# An antibody Fv against a Rhodococcus MaoC-like protein

The starting design was an antibody Fv that sat across the strands and an adjoining loop of a MaoC-like domain-containing protein from Rhodococcus. All structures and binding effects described here were computed, not observed.

Target: MAAEIVTIASLRVGDTATRRFVVDASAVDAYADLSDDHNPIHVDAEYAASTPFGRRVAHGMLVAGYVQSALTSLVAPGGVSKSYALELHAPTFVDSVVDATMTCVEADPRTGRAHFDVKITEVDTGTVVISGQAVVAFKKSAPGG

Starting design: VH: QVQLQESGPGLVKPSETLSLTCTVSGFPVNSAGNHWVRQAPGKGLEWLGVIMTRGETNYNTPFTSRLTISVDTSKNQFSLKLSSVTAADTAVYYCARHGSSALAHWGQGTLVTVSS VL: EIVLTQSPDFQSVTPKEKVTITCRASQSVGIALHWYQQKPDQSPKLLIKHISKLESGIPSRFSGSGSGTDFTLTINSLEAEDAATYYCQQDSGGTSTFGQGTKLEIK

Predicted starting complex, target first:
């Protein structure tokens, strides 16, 4: 069965989804290859141990990318990301587990846009590693439909 | 080696405040989230709440008006206060702590009986 | 609140048998689903985290599977020491709940 199309009318302010991700070494190594970002802080355990971090750190953009997965759980199929505005507050160490939480704060049928608050939190400590906003566009109501 | 040990009175009168402390050994108390879980006699586990490393708390909904979880970093302890207790609050109380993203570390539990 | 419902509540089992215990969540919990064992008069013990990841020191006869809302704990070739109560737990969204428990006893 194909998934039902999500429309702006199906969203309510306060709608929330949380998705959990394990940021293990294999995920970081795969992202390094995909992005061609082999900064030793990400991929070299001995180098990372010598830094003030003391451990390998995941790419900030890898962790930020989990926002897209969490958002998709609320808006797909039908919604398309329009913008993301995110701040990286803290490092995510390799083998950390994070929760990406998306909360609808506005859904406007006239513009076909919904706005979401974004938060990514490290599970063991509660540290907010990323926060911000996302905007999703939906098709406006078609004439006759 | 992480160790957790509950302490506090085993008997509390109805309408009073249940107060327990968990002493953490092996790691700083504020290096991970610290949880309280209870188990009424013959019943299942009931999660009460957590205090995170920066002091944020999350409480199980039925307890939000009666429950306070706090930390004393100088003693490496965290604490539970549950106000206005009744016989329904009679349970074994466990402190627990995250390790590798689940509750890997548990105290031995302490029975608290609410009785006149 | 996310409710976890386990099945069965109780099962009498014979050593060497395969045992399955189910946990159903009232809404999706993603991978935030864990399993614990509690023997009489003991604290709970973490068995499996994030659906299927076996905790260090736990025998390989224990396994977990599932996704979304439906999860299973499996004990392949039950041992006498596995007589205990088993709980699922979810911790999605910053709060947590446990299932009601499944008690296994040896016939």
């Amino acid at each position: 069965m194909a998934a039902e199309i999500v429309t702006i009318a199906s969203l309510r302010v306060g709608d929330t989804a949380t998705r959990r991700f394990v940021v293990d070494a294999s995920a970081v190594d795969a992202y390094a290859d995909l992005s061609d970002d082999h900064n030793p802080i990400h991929v070299d355990a001995e180098y990372a141990a010598s830094t003030p971090f003391g451990r390998r750190v995941a790419h900030g953009m890898l962790v930020a990318g989990y926002v897209q997965s969490a958002l998709t759980s609320l808006v797909a199929p039908g919604g398309v990301s329009k913008s993301y505005a995110l701040e990286l507050h803290a490092p995510t160490f390799v083998d950390s587990v994070v929760d990406a939480t998306m909360t609808c704060v506005e859904a406007d049928p006239r513009t076909g846009r919904a706005h979401f608050d974004v938060k990514i939190t490290e599970v063991d400590t509660g540290t907010v590693v990323i926060s911000g906003q996302a905007v999703v566009a939906f098709k406006k109501s078609a004439p006759g439909g | 080696q992480v160790q957790l040990q509950e302490s506090g009175p085993g008997l509390v009168k109805p309408s009073e405040t249940l107060s327990l402390t968990c002493t953490v050994s092996g790691f700083p108390v504020n290096s991970a989230g610290n949880h309280w879980v209870r188990q009424a006699p013959g019943k299942g586990l009931e999660w009460l709440g957590v205090i995170m490393t920066r002091g944020e708390t999350n409480y199980n909904t039925p307890f939000t008006s009666r429950l306070t979880i706090s930390v004393d970093t100088s003693k490496n302890q965290f604490s539970l206060k549950l106000s206005s207790v009744t016989a329904a609050d009679t349970a074994v109380y466990y402190c627990a702590r995250h390790g590798s993203s689940a509750l890997a570390h548990w105290g031995q539990g302490t029975l608290v009986t609410v009785s006149s | 609140e996310i409710v976890l419902t386990q099945s069965p509540d109780f099962q009498s089992v014979t050593p060497k048998e395969k045992v399955t215990i189910t946990c159903r969540a009232s809404q999706s919990v993603g991978i935030a689903l864990h399993w614990y064992q509690q023997k009489p008069d003991q604290s709970p013990k973490l068995l499996i985290k994030h659906i299927s990841k076996l905790e260090s020191g736990i025998p390989s006869r224990f396994s977990g599977s599932g996704s979304g809302t439906d999860f299973t704990l499996t004990i392949n070739s039950l041992e006498a020491e596995d007589a205990a109560t088993y709980y699922c737990q979810q911790d999605s969204g910053g709060t947590s709940t446990f299932g009601q428990g499944t008690k296994l006893e040896i016939k």

Numbering is sequential along each chain. Binder residues are labelled heavy or light, and unlabelled residues belong to the target.

The heavy chain held the loop: heavy Gly33, heavy His98 and heavy Ser101 hydrogen-bonded to Asp124, while heavy Met52 and heavy Thr53 lay against Thr125. The light chain gathered around Arg20 on a strand.

## The loop and the arginine

The first design carried heavy Thr53Gln/light Asp91Lys. The threonine had hydrogen-bonded to the Thr125 backbone, and the aspartate had formed a salt bridge with Arg20. The computed call was that binding fell sharply from the start, which remained the incumbent, or best design so far. No reliable pose emerged. Lysine probably repelled Arg20, though the two mutations were not separated.

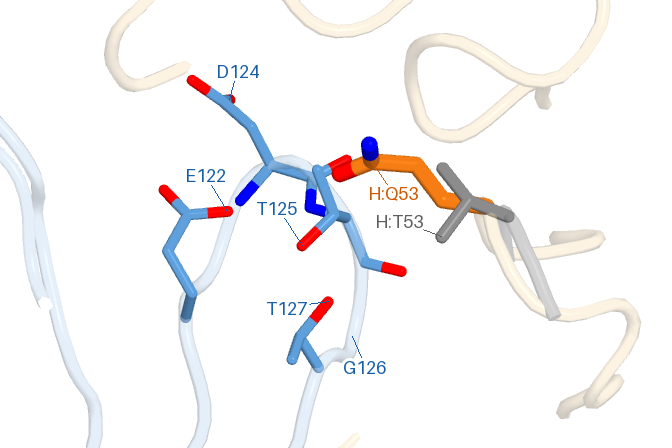
Heavy Thr53Gln on the earlier pose near Asp124, Thr125 and Gly126, with the old side chain gray, the new one orange and target residues blue. Dashes in these pictures mark polar contacts in a single prediction; the text follows the consensus of the predictions, so the two can differ.

Heavy Gly33Ser/His98Tyr changed two hydrogen-bond partners of Asp124. Between incumbent and variant, neither was predicted to bind better, so the incumbent stayed. Serine kept the backbone bond and added one to the Asp124 backbone, while tyrosine lost histidine's bond but rested against Val123 and Asp124. Gain and loss may have cancelled.

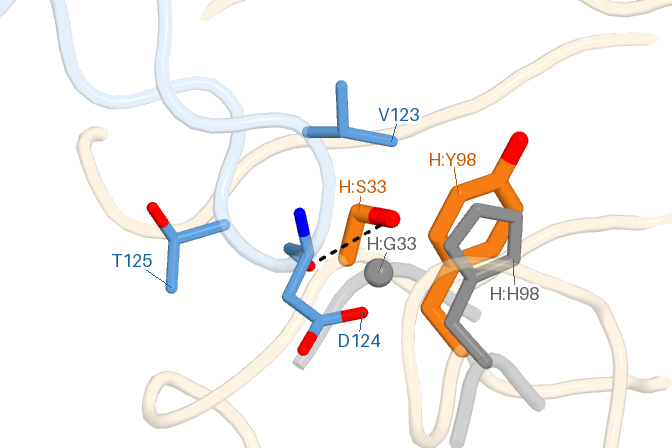
Heavy Gly33Ser/His98Tyr with Val123, Asp124 and Thr125.

Heavy Ser31Leu/light Ser92Phe replaced a serine that grazed Thr125 and another with no lasting contact. Once these mutations were made, the modelled interaction was severely undermined, and they were dropped. The complex had no dependable pose. Added bulk may have crowded the rim, but the old contacts did not explain so large a loss.

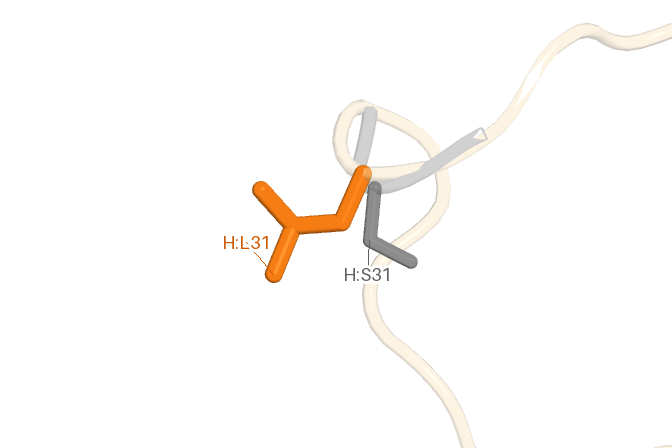
Heavy Ser31Leu on the earlier pose.

## The CDR-H2 edge

Heavy Arg54Asp reversed a charge that only brushed Thr127. The calculation suggested essentially unchanged binding, and arginine was retained. Aspartate found no steady partner, so charge seemed to matter little at this edge.

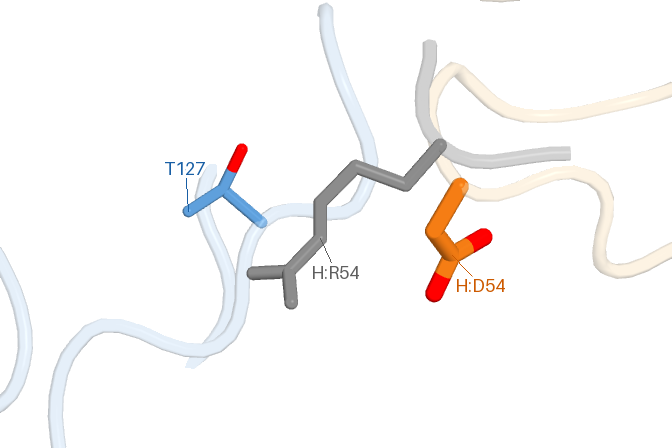
Heavy Arg54Asp with Thr127.

Heavy Met52Trp enlarged the residue lying against Thr125 and Gly126. This pushed predicted binding upward, and the design became the incumbent. Tryptophan covered the same residues, and across the interface the light Gly93 backbone gained a hydrogen bond to Asp99. Glycine leaves a loop's backbone exposed, which may suit a broad, rigid ring better than flexible methionine.

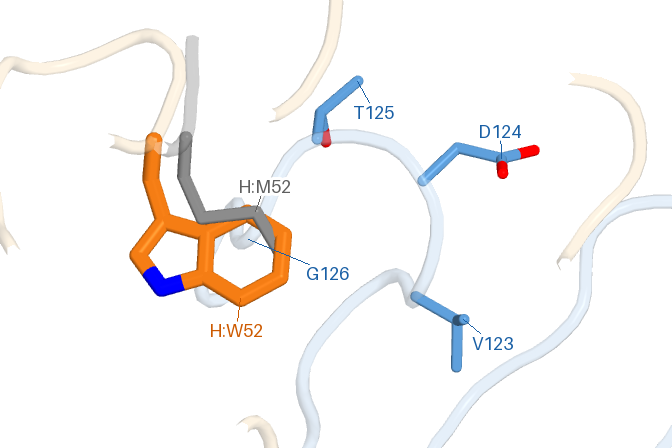
Heavy Met52Trp with the loop from Val123 to Gly126.

## CDR-H3 and the residues around Arg20

Heavy Gly99Asp/light Asp91Thr altered a glycine skimming Asp124 and the salt-bridge partner of Arg20. When the pair entered the incumbent, predicted binding declined steeply, and it was discarded. No convincing pose was found. Placing an acid beside Asp124 and removing one from Arg20 could each have contributed.

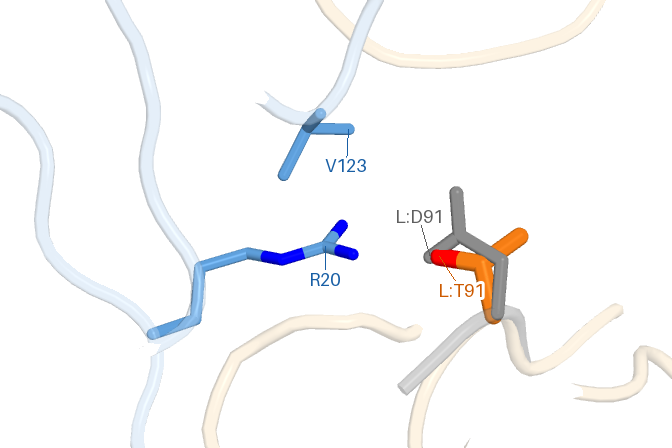
Light Asp91Thr on the earlier pose, with Arg20 and Val123.

Light His50Trp replaced a ring that hydrogen-bonded to Arg20 and fitted against both Arg20 and Val97. The predicted call was far weaker binding, so histidine stayed. The pose became uncertain. Tryptophan was probably too large for this space and unable to reproduce the bond's geometry.

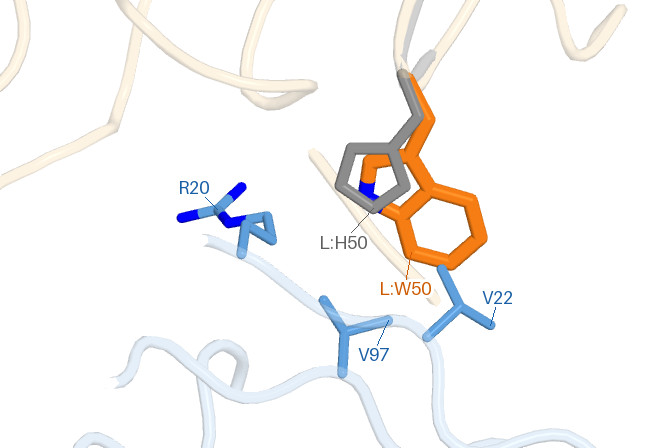
Light His50Trp on the earlier pose, with Arg20, Val22 and Val97.

Next came heavy Ser101His/light Ala32Trp. The serine had touched Val97 and bonded to Asp124 through its backbone, and the alanine had lain against Arg20. Of the two designs, the incumbent was by far the better predicted binder. The variant lacked a credible pose, perhaps because rings overfilled one or both of these close-fitting sites.

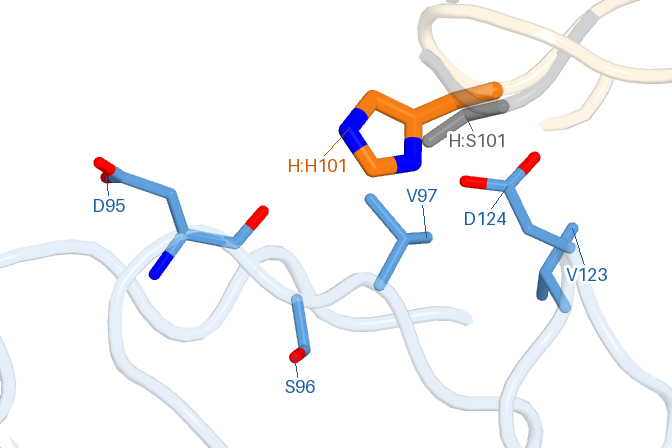
Heavy Ser101His on the earlier pose, near Val97, Val123 and Asp124.

## Small side chains across the interface

Light Ser92Gln lengthened a residue that now lightly touched Thr18, Arg20 and Asp99. Modelling suggested about the same binding, and the mutation was not kept. Glutamine settled against Thr18, apparently gaining too little to matter.

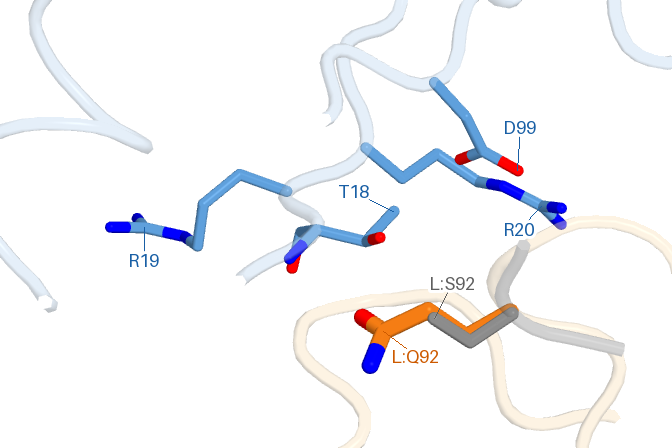
Light Ser92Gln with Thr18, Arg19, Arg20 and Asp99.

Heavy Ala32Gly trimmed a residue in marginal contact with Asp124 and Thr125. It drove predicted binding far downward and was rejected. No trustworthy pose remained. Such faint contacts did not account for this, but the methyl group may have steadied the backbone that presents heavy Gly33 to Asp124.

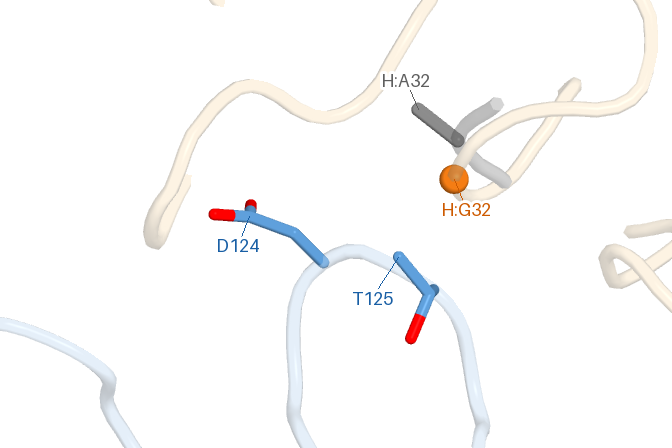
Heavy Ala32Gly on the earlier pose, with Asp124 and Thr125.

Heavy Ser101Trp/light Ala32Glu again changed the serine beside Val97 and Asp124 and the alanine against Arg20. With both in place, the computed interaction was greatly weakened, and the incumbent stood. The variant could not be placed reliably. Glutamate can in principle pair with arginine, but crowding at either site may have outweighed any attraction.

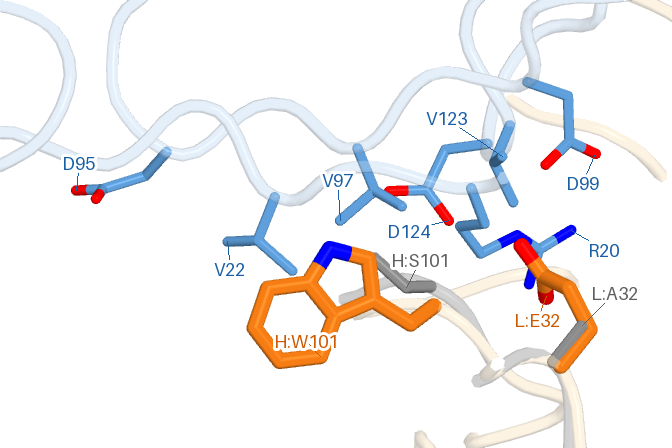
Heavy Ser101Trp/light Ala32Glu on the earlier pose, near Arg20, Val97 and Asp124.

## The light chain along the strands

Light Gly30Ser added a hydroxyl group where there had been no persistent contact. When it was introduced, predicted binding improved, making this design the incumbent. Serine leaned on Arg19 and hydrogen-bonded to the Arg20 backbone. A short polar side chain seemed well sized to reach the strand without disturbing its neighbours.

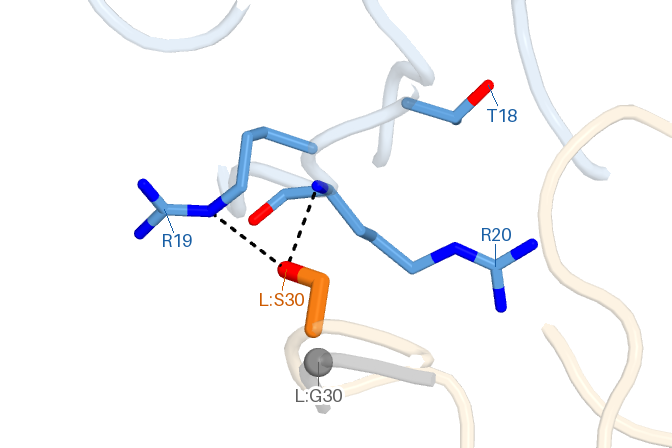
Light Gly30Ser with Thr18, Arg19 and Arg20.

Light Gly93Lys replaced the glycine whose backbone bonded to Asp99. Here the computed call was that binding went down, and glycine was kept. Lysine lost that bond and only grazed Thr16 and Thr18, forming no salt bridge with Asp99. The bond may depend on a backbone shape that glycine adopts more easily.

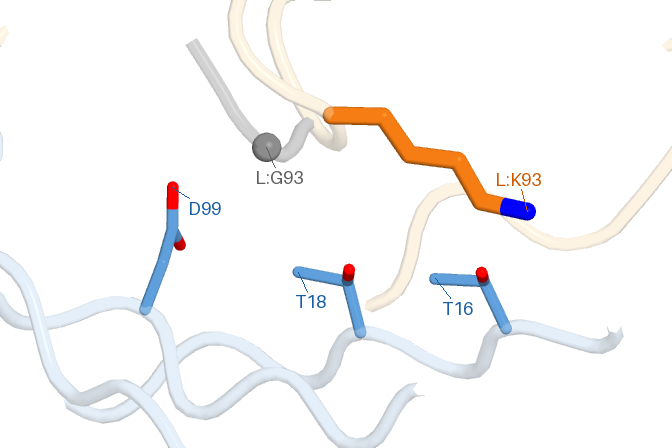
Light Gly93Lys with Thr16, Thr18 and Asp99.

Light Asp91Asn neutralized the salt-bridge partner of Arg20 while nearly preserving its shape. The incumbent was predicted to be much the better binder and remained. Asparagine made no stable contact, the pose shifted, and heavy Ser101 lost touch with Val97. This single mutation pointed to the negative charge as an anchor, consistent with the earlier designs carrying lysine or threonine here.

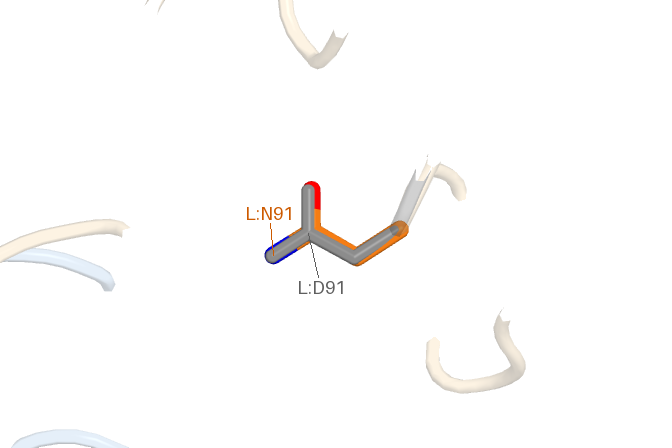
Light Asp91Asn, with the earlier binder laid onto the variant's pose.

Light Ser92Ile/Gly93Lys changed both the serine skimming Thr18, Arg20 and Asp99 and the glycine bonded to Asp99. Once the pair was made, the modelled interaction was badly undermined, and it was set aside. No clear pose emerged. The loss exceeded that from lysine alone, so isoleucine, which branches close to the backbone, may have further strained the loop.

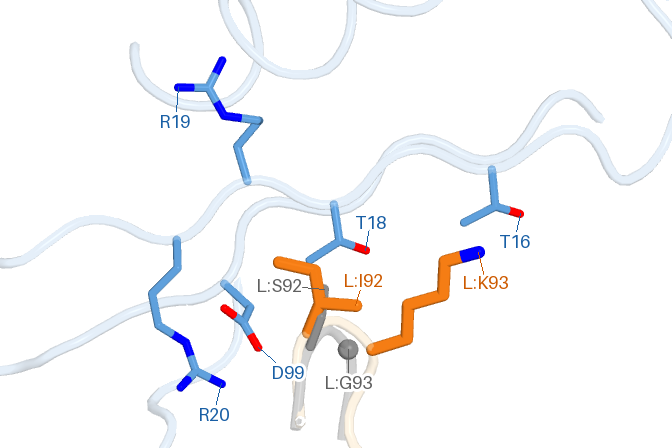
Light Ser92Ile/Gly93Lys on the earlier pose, near Thr18, Arg20 and Asp99.

## Where the heavy and light chains meet

Heavy Ser101Gly/light Ser92Leu removed the side chain touching Val97 and enlarged the one near Thr18, Arg20 and Asp99. The calculation suggested better binding, and both mutations entered the incumbent. Glycine gave up Val97 but kept its backbone bond to Asp124, and heavy Ser100 gained one as well. Leucine rested against Thr18. A closer-fitting CDR-H3, added nonpolar contact or both could explain the gain, since neither mutation was tested alone.

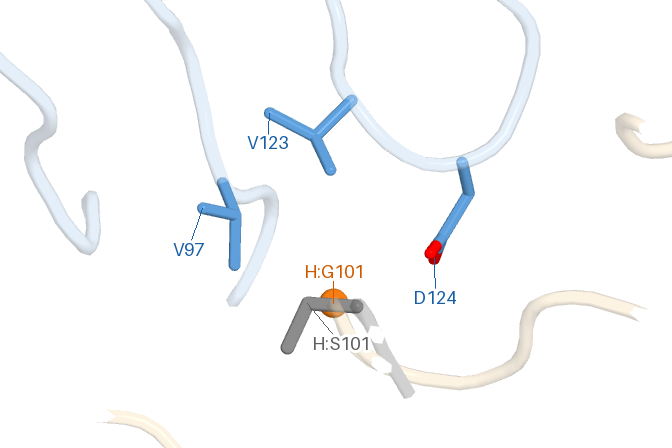
Heavy Ser101Gly with Val97, Val123 and Asp124.

Light His34Tyr extended a residue that scarcely reached Arg20. Predicted binding moved essentially nowhere, so histidine stayed. Tyrosine did hydrogen-bond to Arg20, but the bond may only have repaid the cost of displacing water.

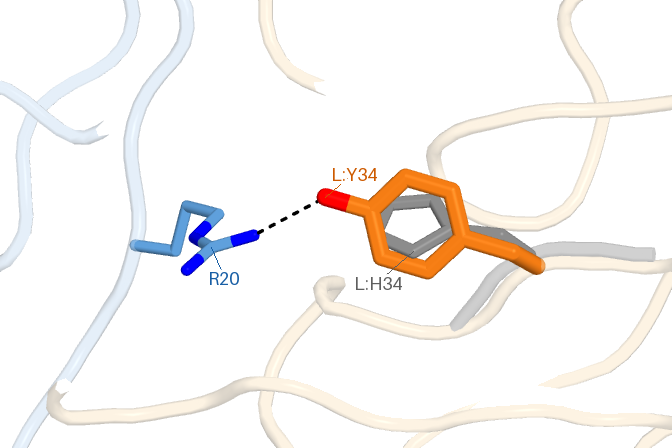
Light His34Tyr with Arg20.

## The whole interface

The best design carried heavy Met52Trp/Ser101Gly and light Gly30Ser/Ser92Leu. It was predicted to bind far better than the start, with a confidently modelled interface.

Final design: VH: QVQLQESGPGLVKPSETLSLTCTVSGFPVNSAGNHWVRQAPGKGLEWLGVIWTRGETNYNTPFTSRLTISVDTSKNQFSLKLSSVTAADTAVYYCARHGSGALAHWGQGTLVTVSS VL: EIVLTQSPDFQSVTPKEKVTITCRASQSVSIALHWYQQKPDQSPKLLIKHISKLESGIPSRFSGSGSGTDFTLTINSLEAEDAATYYCQQDLGGTSTFGQGTKLEIK

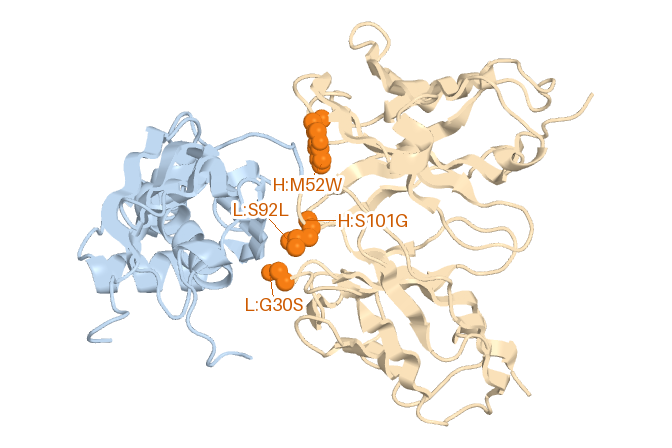
The final complex, with the target pale blue, the binder pale orange and side chains that differ from the start as orange spheres.

The predictions favored a binder that held both Arg20 and the Asp124 loop. Around Arg20, that meant a negative charge at light 91, histidine at light 50, and close packing from light Ile31 and the small light Ala32. Along the strands, they favored serine at light 30 and glycine at light 93.

At the loop, the preferred design used backbone hydrogen bonds from heavy Gly33, heavy Thr53, heavy Ser100 and heavy Gly101, with a broad aromatic ring at heavy 52 and alanine retained at heavy 32. Glycine at heavy 101 was favored together with leucine at light 92. Heavy 54 and light 34 tolerated the substitutions tried, as did heavy 33 and heavy 98 when changed together.

The predictions argued against removing the acid facing Arg20, enlarging light 50 or light 93, and adding bulk jointly at heavy 101 and light 32, or at heavy 31 and light 92.